The site on this DUF3876 domain-containing protein posed a problem of mixed chemistry. Isoleucine, leucine and valine side chains lay among aspartates, asparagines and lysines, so a binder had to cover nonpolar surface without stranding the polar groups beside it. Every structure and binding outcome here was a prediction, with no experimental measurement behind it.

Target sequence: MKRKINHPNTPRLMKRIKKDYLFFNLFSIVGTWESINLNPTVIIYRNDKEYLLSIIYVSETTKQASPATYEIQQDGSQYFIATASKRLYVDYDSAKDVLSISSLGDYLRN

Starting antibody Fv: VH: QVQLVQSGAEVKKPGASVKVSCKASGYVGKKELIHWVRQAPGQGLEWMGYILPARGWTKYNEKFRGKATMTSDTSASTAYMELSSLRSDDTAVYYCARRGSKSRSFEYWGQGTTVTVSS VL: DIVMTQSPSTLSASVGDRVTITCKASQDVSKYLAWYQQKPGKAPKLLISDATTLESGVPSRFSGSGSGTEFTLTISSLQPDDFATYFCQQDYETPWTFGQGTKLEIK

Numbering is sequential along each chain. Binder residues are marked heavy or light, and all others belong to the target.

Trial 1 made heavy p.Trp57Tyr/p.Arg104Lys. The CDR-H2 tryptophan had covered Asp93, Lys96 and Val98 and hydrogen-bonded to Asp106, while the CDR-H3 arginine had engaged Asn37, Leu38 and Asn39. Computed against the start, the pair was positive for binding and became the incumbent. The tyrosine kept those contacts and added a hydrogen bond to Ser100, the lysine retained bonds to Asn39 and the Asn37 backbone, and heavy Arg99 gained one to Asn37. Better polar pairing may have helped, though neither substitution was isolated.

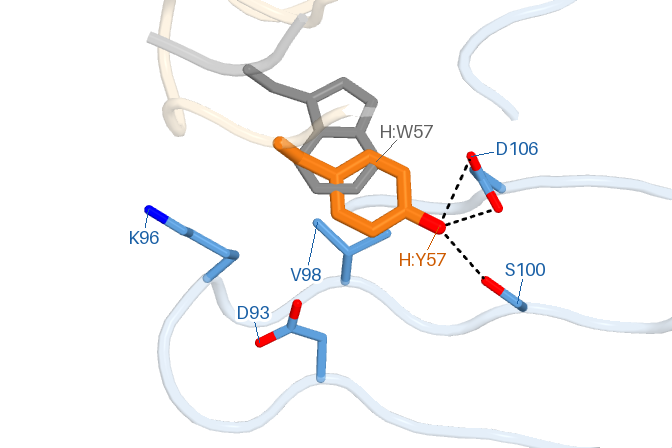
Heavy p.Trp57Tyr, with the old side chain gray, the new one orange, and target Asp93, Lys96, Val98, Ser100 and Asp106 blue. The close-ups each come from a single predicted structure, whose polar contacts are dashed; the discussion ignores those that don't recur across predictions.

Trial 2 made light p.Trp96Tyr in CDR-L3, where the tryptophan had grazed Asn37. Following this substitution, the binder was predicted to bind more tightly, and it was kept. The tyrosine also only grazed Asn37, but heavy Tyr50 left Ile36 and replaced heavy Arg99 as a hydrogen-bond partner of Asn37. A smaller ring perhaps gave its neighbours room to settle.

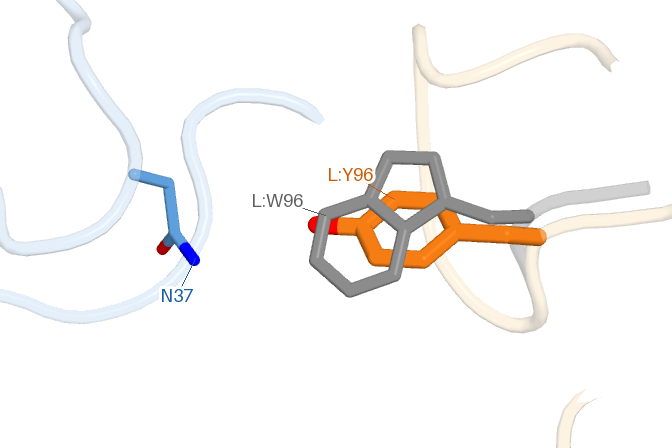
Light p.Trp96Tyr beside target Asn37.

Trial 3 combined heavy p.Gly29Ser/light p.Val29Ile, at CDR1 positions that had made no lasting target contact. These presumably made the binder inferior to the incumbent and were dropped. Neither new residue engaged the target, while heavy Leu52 replaced heavy Lys31 against Ile36. The contacts did not clearly explain the loss.

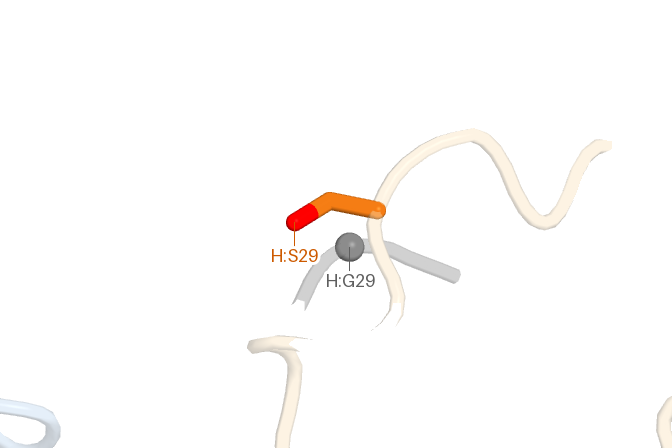
Heavy p.Gly29Ser, with no target residue near enough to draw.

Trial 4 made heavy p.Lys31His/p.Ser101Phe. The CDR-H1 lysine had rested on Ile36, and the CDR-H3 serine had brushed Leu38. The computed outcome was strongly negative for binding, so the incumbent stayed. Neither replacement held a contact, and heavy Tyr50 lost its bond to Asn37. The bulky phenylalanine may have disturbed CDR-H3, but its effect could not be separated from the histidine's.

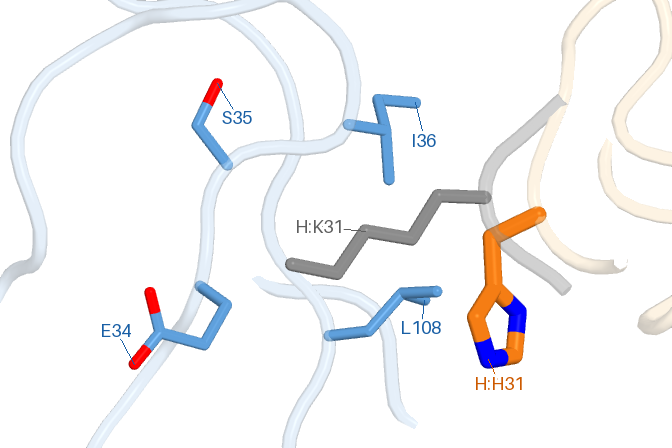
Heavy p.Lys31His with target Glu34, Ser35, Ile36 and Leu108.

Trial 5 made heavy p.Tyr57Ile/p.Arg99Trp. The tyrosine had covered Lys96 and Val98 and bonded to Asp106, while the CDR-H3 arginine had lain against Leu38. The variant was expected to bind far less tightly and was discarded. The isoleucine reached only Val98, the tryptophan stayed on Leu38, and, among other shifts, heavy Leu52 lost Leu108. A short branched chain probably could not replace a broad ring, and removing the arginine's charge may have added to the cost.

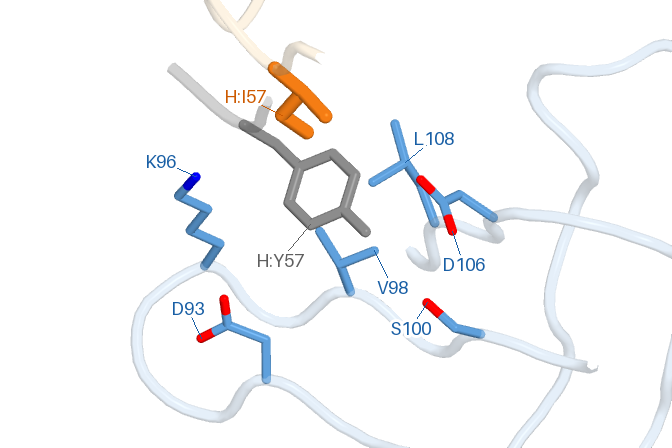
Heavy p.Tyr57Ile with target Asp93, Lys96, Val98, Ser100, Asp106 and Leu108.

Trial 6 combined heavy p.Leu33Val/light p.Asp91Asn. The CDR-H1 leucine had pressed against Ile36, whereas the CDR-L3 aspartate had lacked a stable target partner. The pair presumably made the binder superior, and it became the incumbent. The valine only skimmed Ile36, and the asparagine remained out of contact. Heavy Tyr50, however, traded its Asn37 bond for packing on Ile36, and heavy Tyr57 regained Asp93 and Ser100. Trimming bulk or removing a charge may have let the surrounding residues seat better.

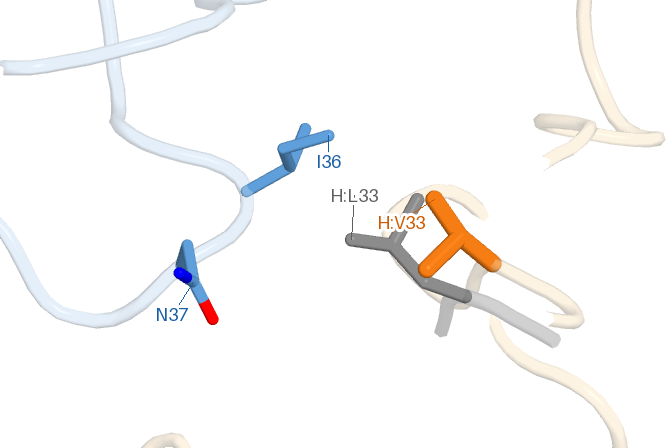
Heavy p.Leu33Val with target Ile36 and Asn37.

Trial 7 made heavy p.Lys30Phe/p.Arg99Ser. The CDR-H1 lysine had scarcely reached Leu108, while the arginine by now bonded to Asn37 and the Ile36 backbone and leaned on Leu38. Computed against the incumbent, the pair was strongly negative for binding and was dropped. The phenylalanine found no partner, the serine merely brushed Leu38, and heavy Tyr57 lost Asp93 and Ser100. Loss of the arginine's reach and hydrogen-bond donors was a likely cause, though not an isolated one.

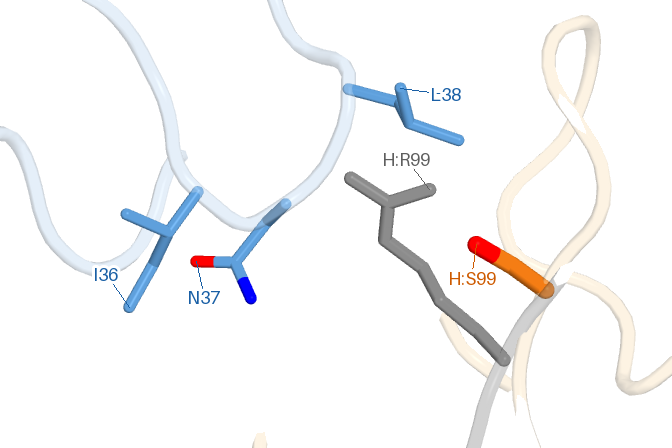
Heavy p.Arg99Ser with target Ile36, Asn37 and Leu38.

Trial 8 combined heavy p.Tyr50Asn/light p.Lys31Phe. The CDR-H2 tyrosine had covered Ile36 and bonded to Asp106, and the CDR-L1 lysine had formed a salt bridge with Glu60. Following these substitutions, predicted binding was far weaker, and the incumbent stood. Both positions disengaged, and heavy Arg99 and heavy Lys104 lost their bonds to Asn37. Either the missing ring or the missing charge pair could have been responsible.

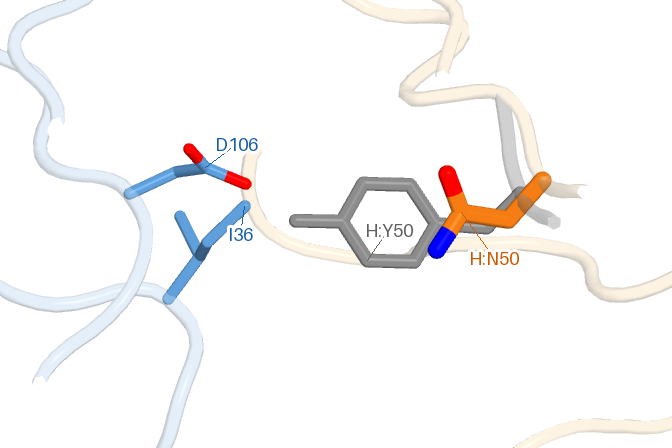
Heavy p.Tyr50Asn with target Ile36 and Asp106.

Trial 9 made heavy p.Tyr57Phe/p.Lys104Arg. The tyrosine had hydrogen-bonded to Ser100 and Asp106, and the lysine to Asn39 and the Asn37 backbone. The pair presumably left the binder inferior and was not kept. The phenylalanine preserved the packing but lost both bonds, the arginine matched the lysine's contacts, and the heavy Gly56 backbone gained a bond to Lys96. The cost may have come from the absent hydroxyl, the larger cation, or both.

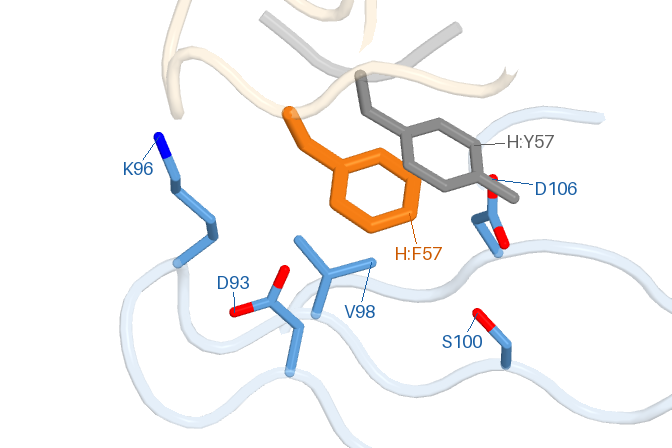
Heavy p.Tyr57Phe with target Asp93, Lys96, Val98, Ser100 and Asp106.

Trial 10 combined heavy p.Tyr57Phe/light p.Tyr92Asp. The heavy tyrosine had bonded to Ser100 and Asp106, while the light one, in CDR-L3, had bonded to Lys86 and rested on Ser103. The computed outcome was roughly flat for binding, leaving the incumbent in place. The phenylalanine again packed without hydrogen bonds, heavy Gly56 again bonded to Lys96, and the aspartate only grazed Ser103. The hydroxyl thus seemed dispensable, which cast suspicion on the previous trial's arginine, unless the aspartate compensated here.

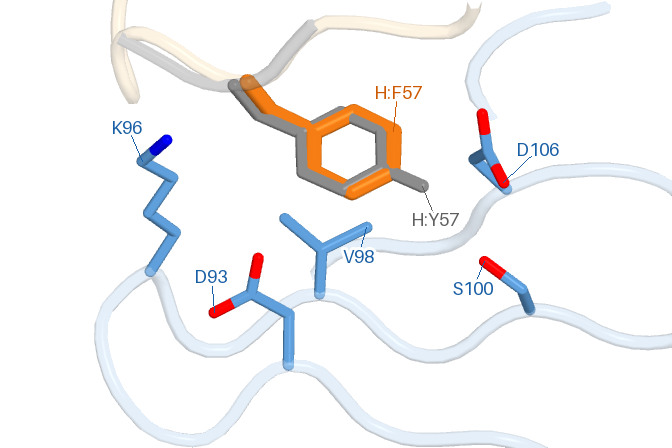
Heavy p.Tyr57Phe among target Asp93, Lys96, Val98, Ser100 and Asp106.

Trial 11 combined heavy p.Arg99Lys/light p.Tyr92Met. The arginine had held Ile36, Asn37 and Leu38, and the tyrosine Lys86 and Ser103. This binder was modelled to bind less tightly and was set aside. The lysine kept only Leu38, and the methionine hardly met Ser103. Positive charge alone apparently could not replace the branched donor group of arginine, although the methionine may have contributed.

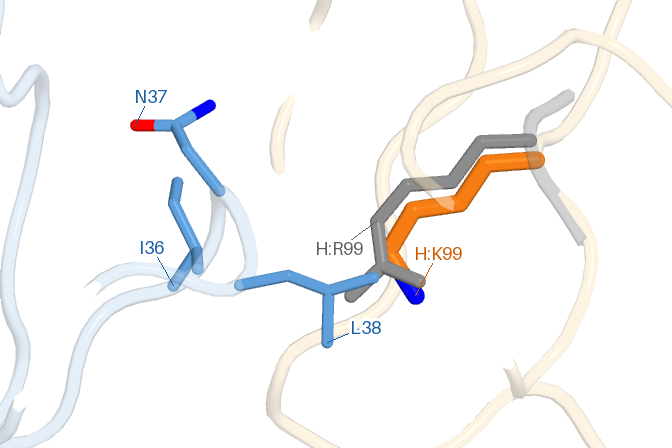
Heavy p.Arg99Lys with target Ile36, Asn37 and Leu38.

Trial 12 combined heavy p.Lys104Met/light p.Tyr92Met, replacing the lysine bonded to Asn37 and Asn39 and the tyrosine bonded to Lys86. The result was presumably an inferior binder, and the incumbent remained. Heavy Met104 lay against Asn37 and Leu38 without hydrogen bonds, light Met92 skimmed Ser103, and heavy Arg99 lost its bonds to Ile36 and Asn37. The lysine's amine probably helped organize a shared polar network on this loop.

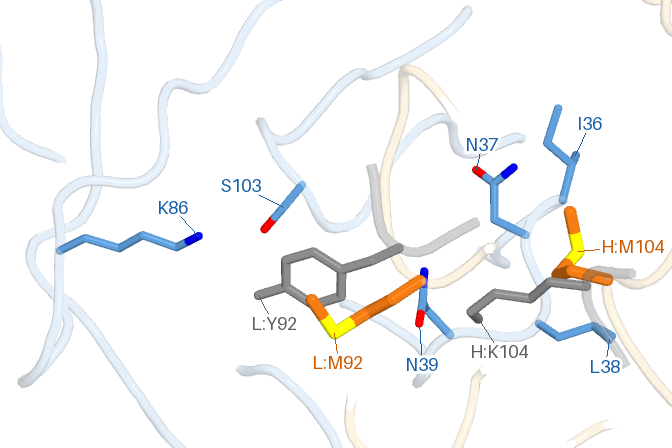
Heavy p.Lys104Met/light p.Tyr92Met with target Ile36, Asn37, Leu38, Asn39, Lys86 and Ser103.

Trial 13 made light p.Tyr96Phe, where the incumbent's tyrosine had come to hydrogen-bond with Asn37. Computed against the incumbent, it was about flat for binding and was not adopted. The phenylalanine made only glancing contact with Asn37. This suggested that the earlier gain over tryptophan owed more to ring size than to the hydroxyl.

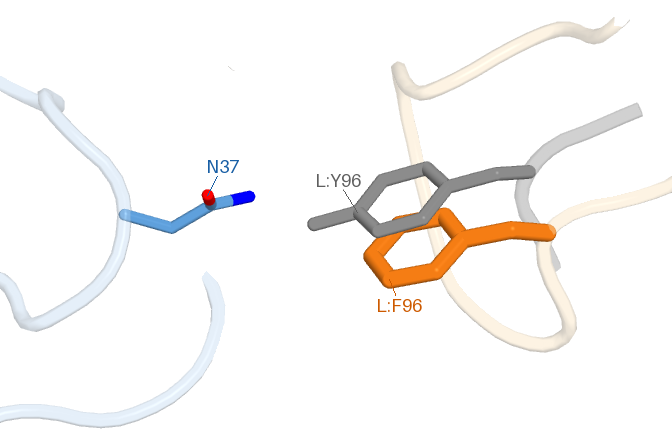
Light p.Tyr96Phe beside target Asn37.

Trial 14 made light p.Tyr92Leu, removing the ring that had met Lys86 and Ser103. The binder was expected to bind about as tightly as the incumbent, which stayed. The leucine lost the Lys86 bond and just brushed Ser103, while heavy Gly56 bonded to Lys96. The tyrosine's contacts therefore appeared to add little, pointing to the heavy substitutions as the likelier liabilities in trials 11 and 12.

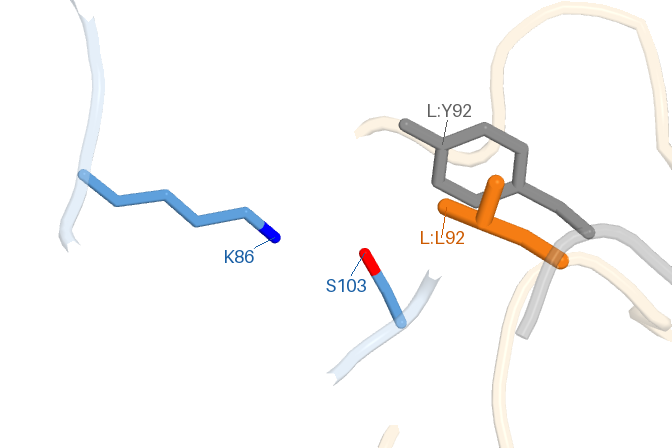
Light p.Tyr92Leu with target Lys86 and Ser103.

Trial 15 combined heavy p.Lys31Gly/light p.Tyr92Asn. The lysine had rested on Ile36, and the tyrosine had engaged Lys86 and Ser103. The pair presumably left the binder on par with the incumbent and was not carried forward. The glycine faintly touched Ile36 and Leu108, and the asparagine grazed Ser103. The lysine's packing seemed expendable, so the loss in trial 4 more plausibly came from the rings introduced there.

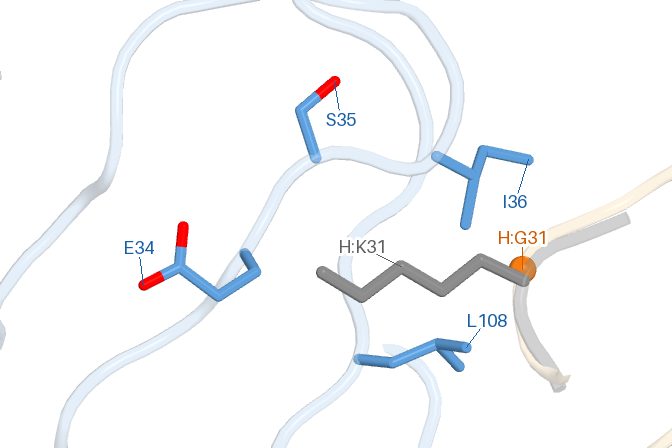
Heavy p.Lys31Gly with target Glu34, Ser35, Ile36 and Leu108.

The best design came from trial 6 and carried heavy p.Leu33Val/p.Trp57Tyr/p.Arg104Lys with light p.Asp91Asn/p.Trp96Tyr. Its predicted binding was far better than the start's, and its interface was modelled with confidence.

Best design: VH: QVQLVQSGAEVKKPGASVKVSCKASGYVGKKEVIHWVRQAPGQGLEWMGYILPARGYTKYNEKFRGKATMTSDTSASTAYMELSSLRSDDTAVYYCARRGSKSKSFEYWGQGTTVTVSS VL: DIVMTQSPSTLSASVGDRVTITCKASQDVSKYLAWYQQKPGKAPKLLISDATTLESGVPSRFSGSGSGTEFTLTISSLQPDDFATYFCQQNYETPYTFGQGTKLEIK

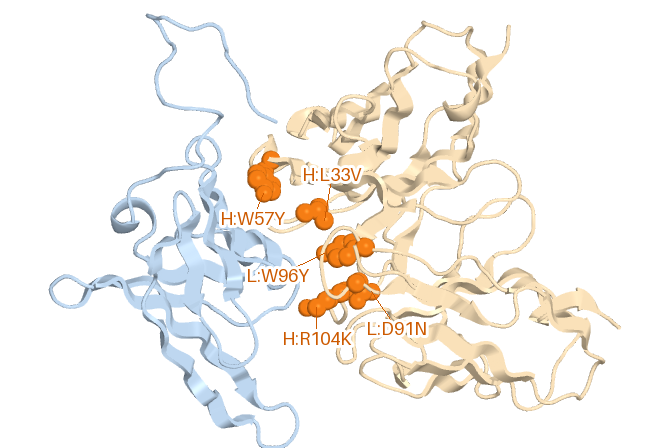
The whole final complex, with the target pale blue, the binder pale orange, and side chains differing from the start as orange spheres.

The predictions favored an interface carried mainly by the heavy chain, though most evidence came from paired substitutions. Across the target's strands, they favored a single aromatic ring at heavy 57 and a tyrosine at heavy 50 spanning Asp106 and Ile36. Heavy Leu52 on Leu108, heavy Arg55 on the target backbone and heavy Lys59 on Asp106 completed that patch but were never varied. Along the loop from Ile36 to Asn39, they favored long hydrogen-bond donors, arginine at heavy 99 and lysine at heavy 104, with tyrosine or phenylalanine nearby at light 96. Heavy Val33 and light Asn91 were favored together, and light Lys31 seemed worth keeping opposite Glu60, whereas light 92 tolerated varied side chains. The designs to avoid, by these predictions, were those that removed the rings at heavy 50 or 57, weakened the donors facing the asparagines, or put rings at heavy 31 and 101 together.